Q: How does a small helical binder grip a surface where charged side chains, which favor water, lie among aromatic and small nonpolar ones? That is the problem at this site on a TcmI family type II polyketide cyclase from Actinomycetes.

Target: MHRTLIVAKMAPSETEAVAKIFADSDASDLPHLIGVRRRTLFRFHELYFHLVEADQDITPDLYKARSHPLYAEINTRLAEHIRPYDPAWREPKDAMAQPFYTWENDHA

Starting binder: QFYSEISKEIRAQMEASAQYLKKKKNKGELTERQINAALDDFESIGKELGDDGEDYKDYLKKTLSQ

In silico complex, binder last:
């Protein structure tokens, strides 16, 4: 299982709107085009965390999907609620957290 | 050849995306923040393809002005 963690800013009052935007998008073909198996959204104060779990690194298919109308739809809707954590942000990779430690119980 | 087919598909998808955004704009359903996010995204995609990102941004600007 591959994990991608996206970090951004979101006001605490935006959680319901953002959840609905993803629910609408997750009912479309877009998650299948990117290869998403599970999506979990977290908030901590003004911080937004978006965990994607997939069989493989989603980055190649995510970047290909960026040209798709379904991506344009969710990206523009999210722009009203989600702001880059780093003002130098330019593309999706810039919001991806770098893993630096992993432990797994092989008895699970 | 594979790269040629991928580039053709990506361009067709970007044209469809631009038309989708135009439809939303004509209905009054896009804010300036949403338009700017789409313009930045088109520019970024163009750069990723190895092209001039400003051409992609200008294409969307022209489409939205129609």
């Amino acid at each position: 299982m591959h994990r991608t963690l996206i970090v951004a800013k979101m006001a605490p009052s935006e959680t319901e709107a953002v959840a609905k935007i993803f629910a609408d998008s997750d009912a479309s073909d877009l998650p299948h085009l990117i290869g998403v198996r599970r999506r979990t959204l977290f908030r901590f104060h003004e911080l937004y965390f978006h965990l994607v779990e997939a069989d493989q690194d989603i980055t190649p298919d995510l970047y290909k999907a960026r040209s798709h109308p379904l991506y344009a739809e969710i990206n523009t809707r999210l722009a009203e609620h989600i702001r880059p954590y780093d003002p130098a942000w330019r593309e999706p990779k810039d919001a991806m957290a770098q893993p630096f430690y992993t432990w797994e119980n092989d008895h699970a | 050849q594979f790269y040629s087919e991928i580039s053709k598909e990506i361009r067709a998808q970007m044209e469809a995306s631009a038309q989708y955004l135009k439809k939303k704009k004509n209905k009054g359903e896009l804010t300036e923040r949403q338009i700017n996010a789409a313009l930045d995204d088109f520019e970024s995609i163009g750069k990723e393809l190895g092209d001039d990102g400003e051409d992609y941004k200008d294409y969307l600007k022209k489409t939205l002005s129609q």

A: It has to balance burial against polar pairing. Here the binder uses its first two helices and the loop between them. All structures and outcomes that follow are unverified predictions from a structural model. Residues mentioned from 63 upward are the target's, and the rest are the binder's. Each step is compared with the template, the best design so far.

Q: What does M14Q+T31D+Q34W+I45T do?

A: It is much less likely to bind, by the model, and has no reliable pose. Originally, Met14 touches target Ser67, Ile45 rests on Arg66, Thr31 hydrogen-bonds to Glu80, and Gln34 to the Thr76 backbone. Asp31 might repel Glu80, but no mutation is isolated.

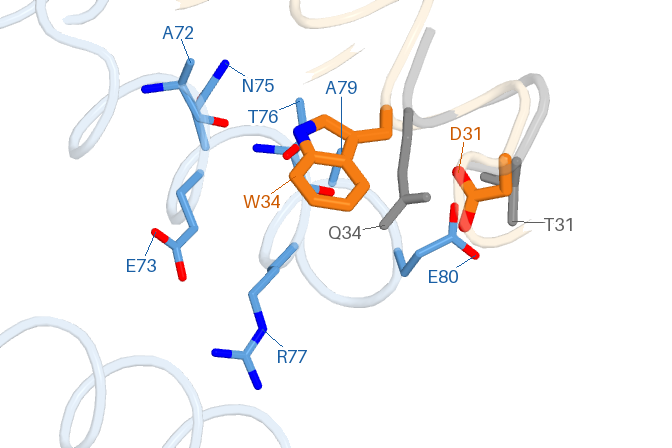
Q34W and T31D overlaid on the earlier pose near Thr76 and Glu80, with old side chains gray, new ones orange and target residues blue. Only one of the repeated predictions is pictured each time, with dashes for its possible hydrogen bonds; the text counts only contacts that most of the models share.

Q: And E48K?

A: Predicted binding diminishes sharply, leaving the pose uncertain. Glu48 lies against target Tyr63, near the like-charged Glu91. Reversing the charge might seem helpful, but lysine may be repelled by nearby Arg66.

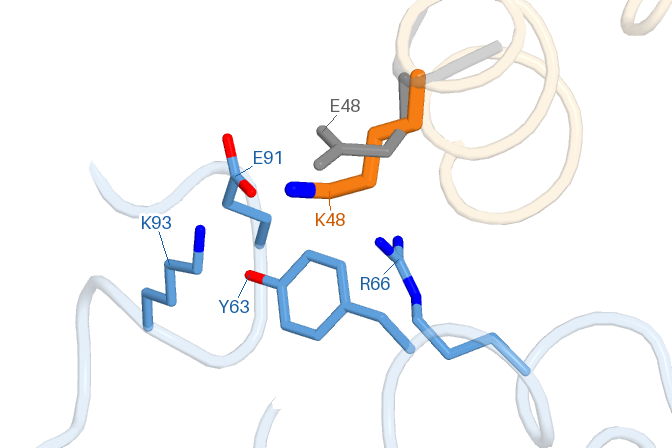
E48K overlaid on the earlier pose, with Tyr63, Arg66 and Glu91.

Q: What about A38V, in helix 2?

A: It gives a far poorer predicted binder. Ala38 grazes target Thr76, valine grazes Asn75 too, and Asp41 gains a hydrogen bond to Asn75. These contacts don't explain the loss.

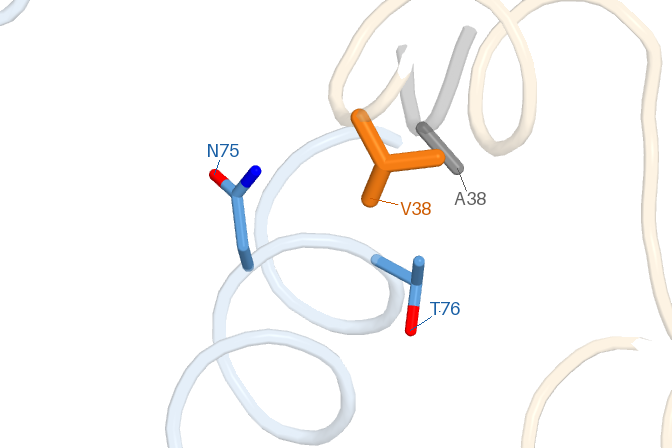
A38V beside Asn75 and Thr76.

Q: How does D41L fare?

A: It is predicted to boost binding greatly and becomes the template. Asp41, in helix 2, forms a salt bridge with target Arg66, whereas leucine packs against Arg66 and Tyr71. Covering the arginine's hydrocarbon stem and the aromatic ring probably repays more than the ion pair does.

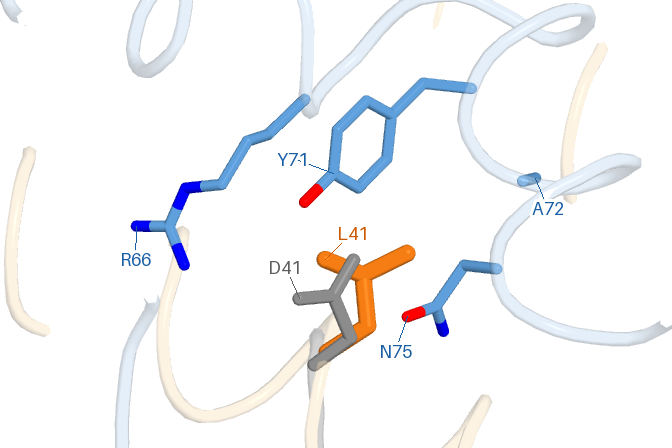
D41L with Arg66, Tyr71, Ala72 and Asn75.

Q: And Q34T?

A: This is a poorer predicted binder. Threonine still touches target Thr76 and Glu80 but loses the hydrogen bond to the Thr76 backbone, presumably because it is too short.

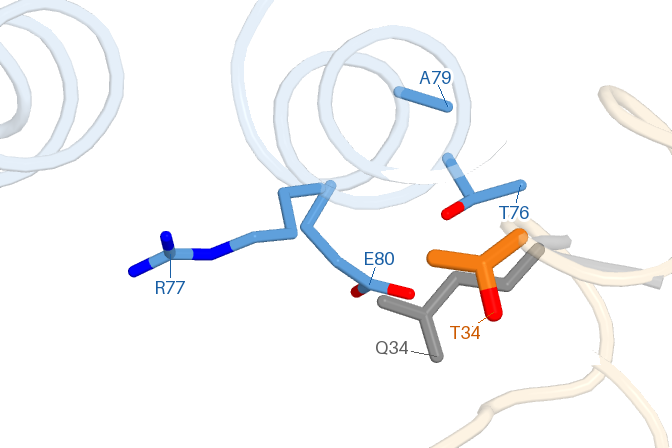
Q34T near Thr76 and Glu80.

Q: What comes of T31H+L41W+S44Y+I45S?

A: Binding becomes far less likely, by the model, with no dependable pose. The template's Leu41, Ser44 and Ile45 all meet target Arg66, Ser44 through a hydrogen bond. Large rings may crowd that spot, though replacing Thr31 could also matter.

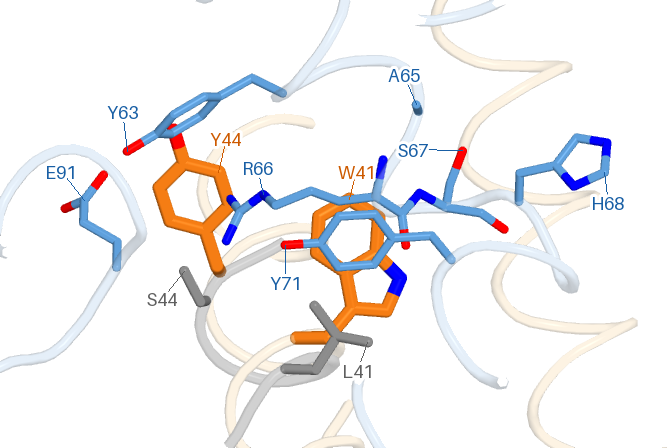
L41W and S44Y overlaid on the earlier pose around Arg66 and Tyr71.

Q: And Q13T+M14L+Q34T+S44D?

A: The result is a much poorer predicted binder whose placement is unresolved. It replaces Gln13, Gln34 and Ser44, which hydrogen-bond to target Ser67, Thr76 and Arg66 respectively. Q34T is unfavorable alone, but the others' shares are unknown.

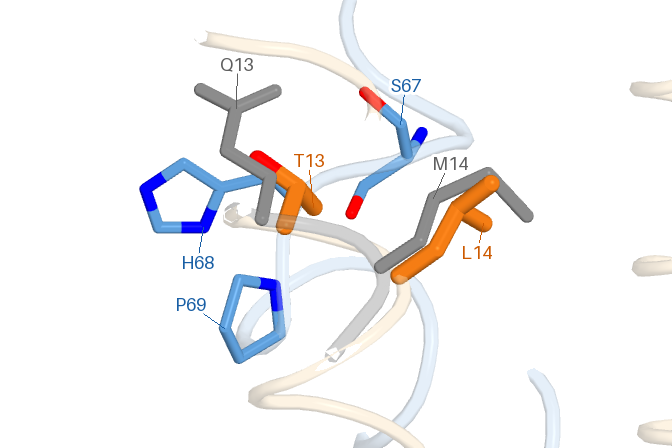
Q13T and M14L overlaid on the earlier pose by Ser67 and His68.

Q: What does A16M+S17P+L30Q+S44V do?

A: It is predicted to diminish binding severely, and no clear pose emerges. In the template, Ala16 touches target Pro69 and Ser17 hydrogen-bonds to the Ser67 backbone. Proline may distort helix 1, and valine cannot keep Ser44's bond to Arg66.

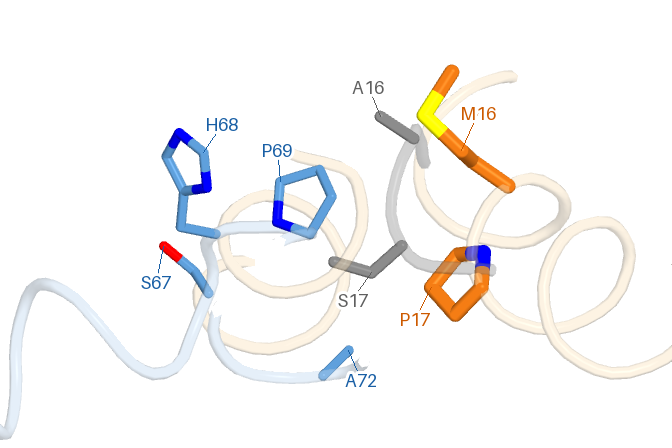
S17P and A16M overlaid on the earlier pose near Ser67 and Pro69.

Q: How about E5K+Y20K+L41Y+L49F?

A: By the model, it is much less likely to bind. Tyr41 keeps leucine's partners, adds target Ala72 and bonds to the Arg66 backbone. Lys20 touches Glu73 as tyrosine does, while positions 5 and 49 make no lasting contact. However, Ala16 leaves Pro69, and Arg33 leaves Ala79 and Glu80, so local gains may cost fit elsewhere.

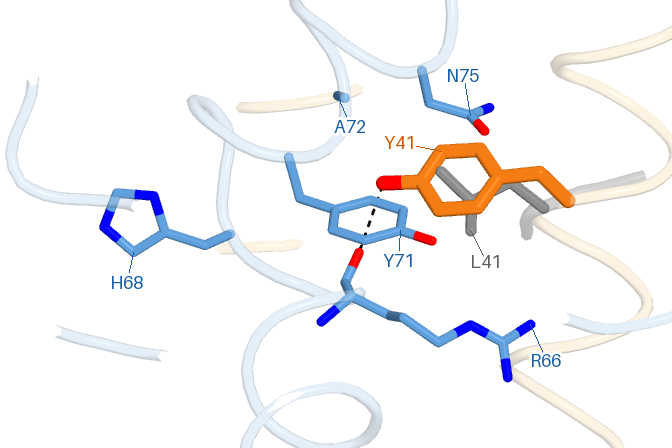
L41Y with Arg66, Tyr71 and Ala72.

Q: And Q13N+M14L+Y20M+E48Q?

A: This is a better predicted binder and is carried forward as the template. Asn13 keeps the hydrogen bond to target Ser67, Leu14 still rests on that serine, and Met20 reaches Ala72 as well as Glu73. Gln48 removes the like charge near Glu91 and hydrogen-bonds to Arg66 and the Tyr63 backbone. That plausibly helps, but credit belongs to the set.

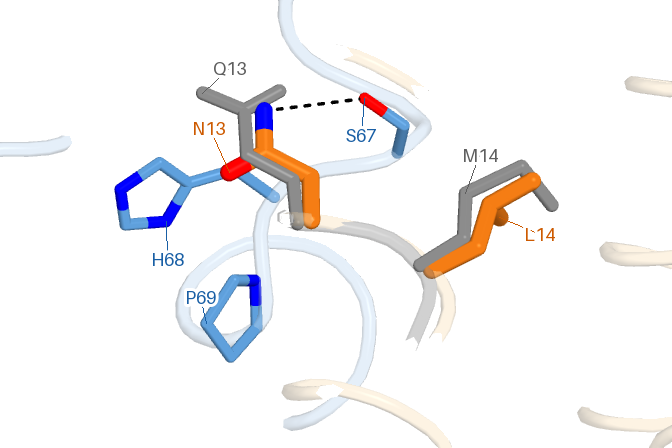
Q13N and M14L beside Ser67, His68 and Pro69.

Q: What follows from I10V+L21Y+K27A+L41N?

A: Predicted binding diminishes. Tyr21 gains packing on target Ala72 and Thr76 and a hydrogen bond to the latter. Asn41 bonds to Arg66 but gives up leucine's packing, which in this template spans Arg66, Tyr71, Ala72 and Asn75. That may be the main cost, although Ser17, Met20 and Arg33 also lose contacts.

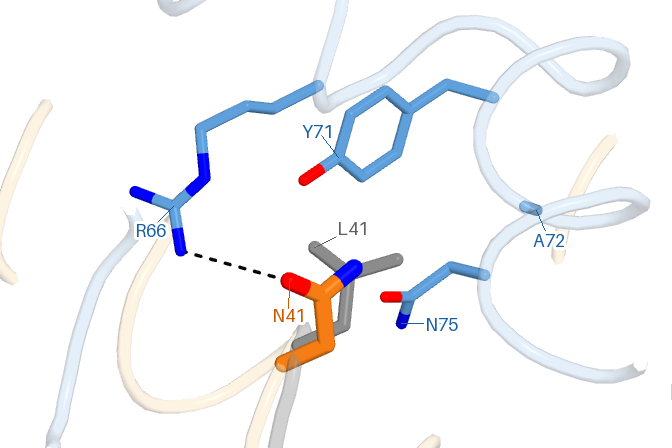
L41N with Arg66, Tyr71, Ala72 and Asn75.

Q: And A16E?

A: Predicted binding is about the same, so the template stays. Glutamate touches target Pro69 just as alanine does, and its charge can probably remain in water.

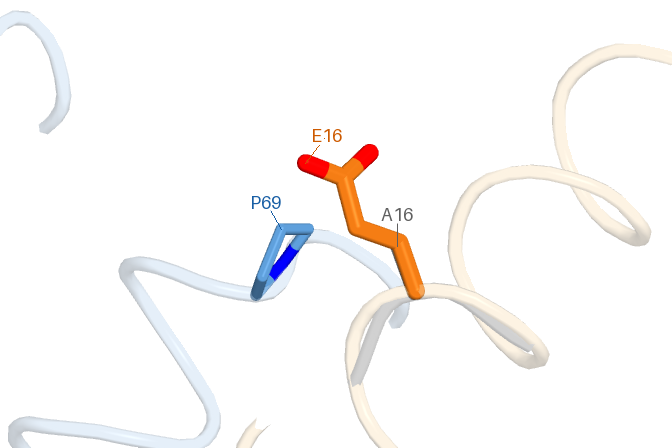
A16E beside Pro69.

Q: What about I10V+L21H+T31S+Y56I?

A: It makes a far poorer predicted binder, without a trustworthy pose. Ile10 and Leu21 only brush the target, Thr31 bonds to Glu80, and Tyr56 in helix 3 has no stable contact. The binder's own fold may suffer, but the contacts leave the cause open.

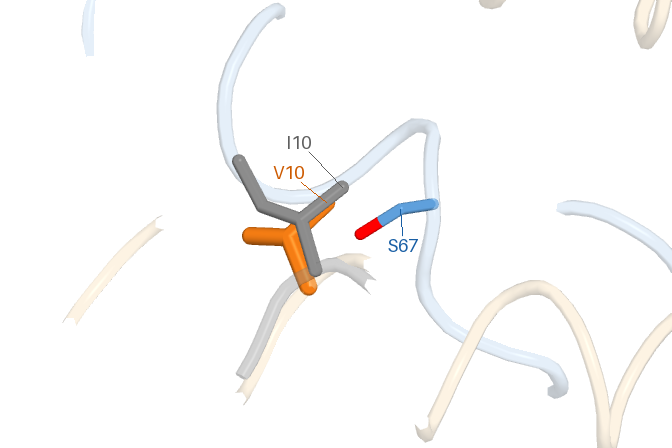
I10V overlaid on the earlier pose near Ser67.

Q: How does A16P+S17G+Q34F+I45H turn out?

A: It is far less likely to bind, by the model, and its position is undetermined. Proline and glycine may destabilize helix 1 where it meets target Pro69, and phenylalanine cannot make Gln34's hydrogen bond.

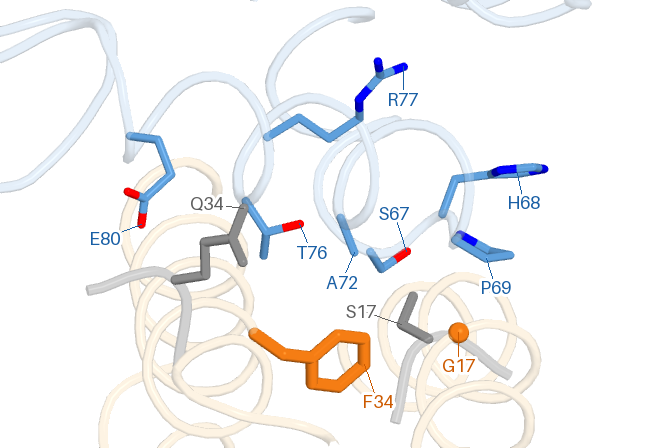
Q34F and S17G overlaid on the earlier pose, with Ser67, Pro69, Thr76 and Glu80.

Q: And S17H+M20Y+Q34K+L41W?

A: A large drop in binding is predicted, with no convincing pose. Tyr20 restores the starting residue, while the other mutations replace side chains meeting target Ser67, Thr76 and Tyr71. Tryptophan may be too bulky at 41, but it never appears alone.

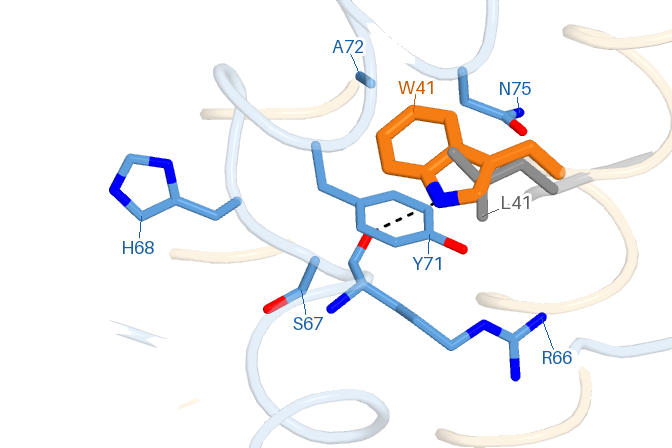
L41W with Arg66, Tyr71 and Ala72.

Q: What does A16M+L21E+R33K+Q34M do?

A: It yields a much poorer predicted binder that lacks a settled pose. The template's Arg33 lies against target Ala79, Glu80 and Arg83, and lysine retains its like charge near Arg83. Met34 lacks the amide that bonds to Thr76, one possible cause among several.

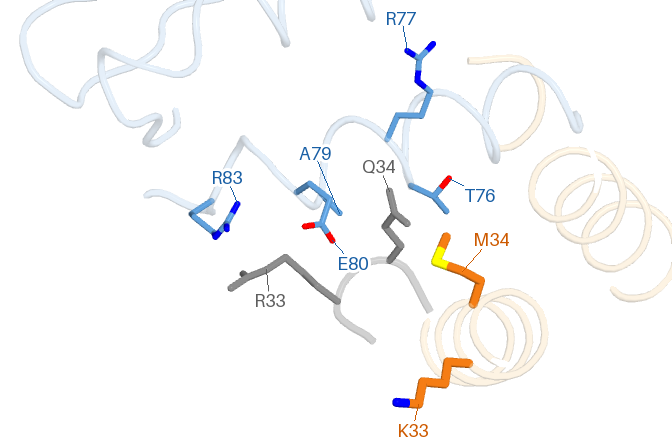
R33K and Q34M overlaid on the earlier pose near Thr76, Glu80 and Arg83.

Q: And E5K by itself?

A: It is about as likely to bind, by the model, and is not kept. Neither side chain makes lasting contact with the target, suggesting that other mutations drive the loss in the earlier set containing E5K.

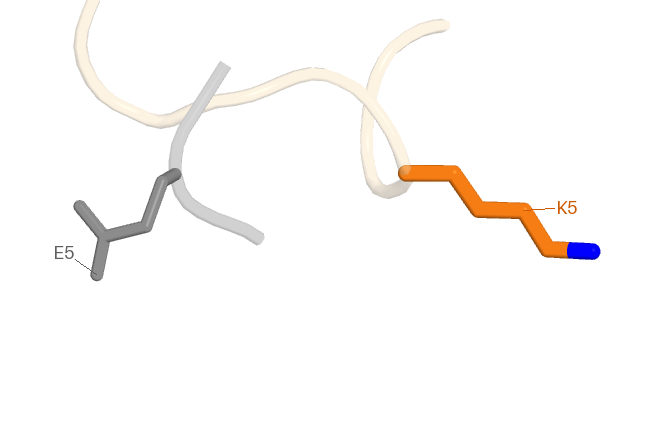
E5K, with the old binder overlaid on the new pose and no target residue close enough to draw.

Q: What about L14K?

A: It is predicted to diminish binding greatly, leaving no credible pose. Leu14 sits against target Ser67, as the original methionine does. A charge may be hard to bury there, or may disturb the binder's own packing.

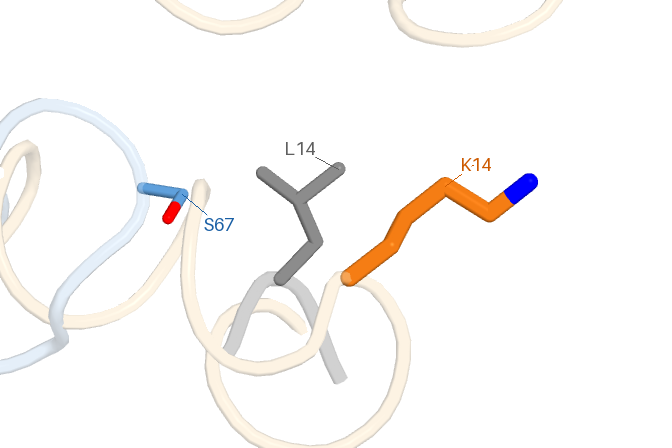
L14K overlaid on the earlier pose beside Ser67.

Q: Which design is best overall?

A: The one carrying Q13N+M14L+Y20M+D41L+E48Q is a far better predicted binder than the start, and its interface is modelled with confidence.

Final binder: QFYSEISKEIRANLEASAQMLKKKKNKGELTERQINAALDLFESIGKQLGDDGEDYKDYLKKTLSQ

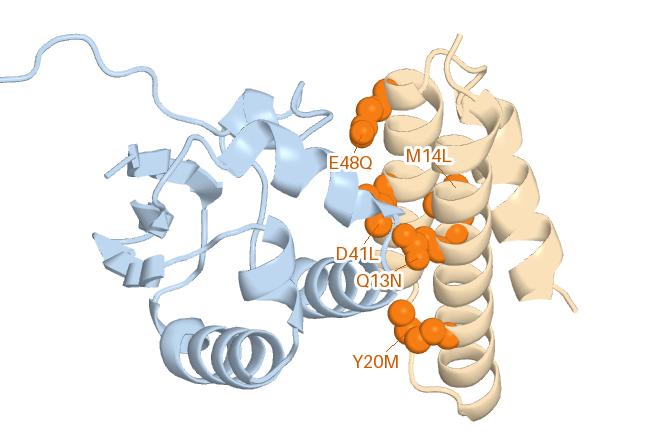
The final complex, with the target pale blue, the binder pale orange and side chains that differ from the start as orange spheres.

Q: What does this target want from a binder?

A: The predictions most clearly favor a medium-sized nonpolar side chain, leucine, at 41, against target Arg66 and Tyr71. They also favor glutamine at 34, which reaches the Thr76 backbone, and a nonpolar residue at 14 against Ser67.

Less directly, they support a neutral amide at 48 and keeping Ser44 and Ile45 around Arg66. On helix 1, Asn13 and Ser17 bond to Ser67, Met20 covers Ala72 and Glu73, and Lys24 forms a salt bridge with Glu73. Thr31 and Arg33 hold the end near Glu80. Positions 5 and 16 each tolerate the charged substitution tried alone there.

The predictions disfavor lysine at 14 or 48, valine at 38 and threonine at 34. Aromatic rings or asparagine at 41, and helix breakers at 16 or 17, also look unfavorable, though they appear only in combinations.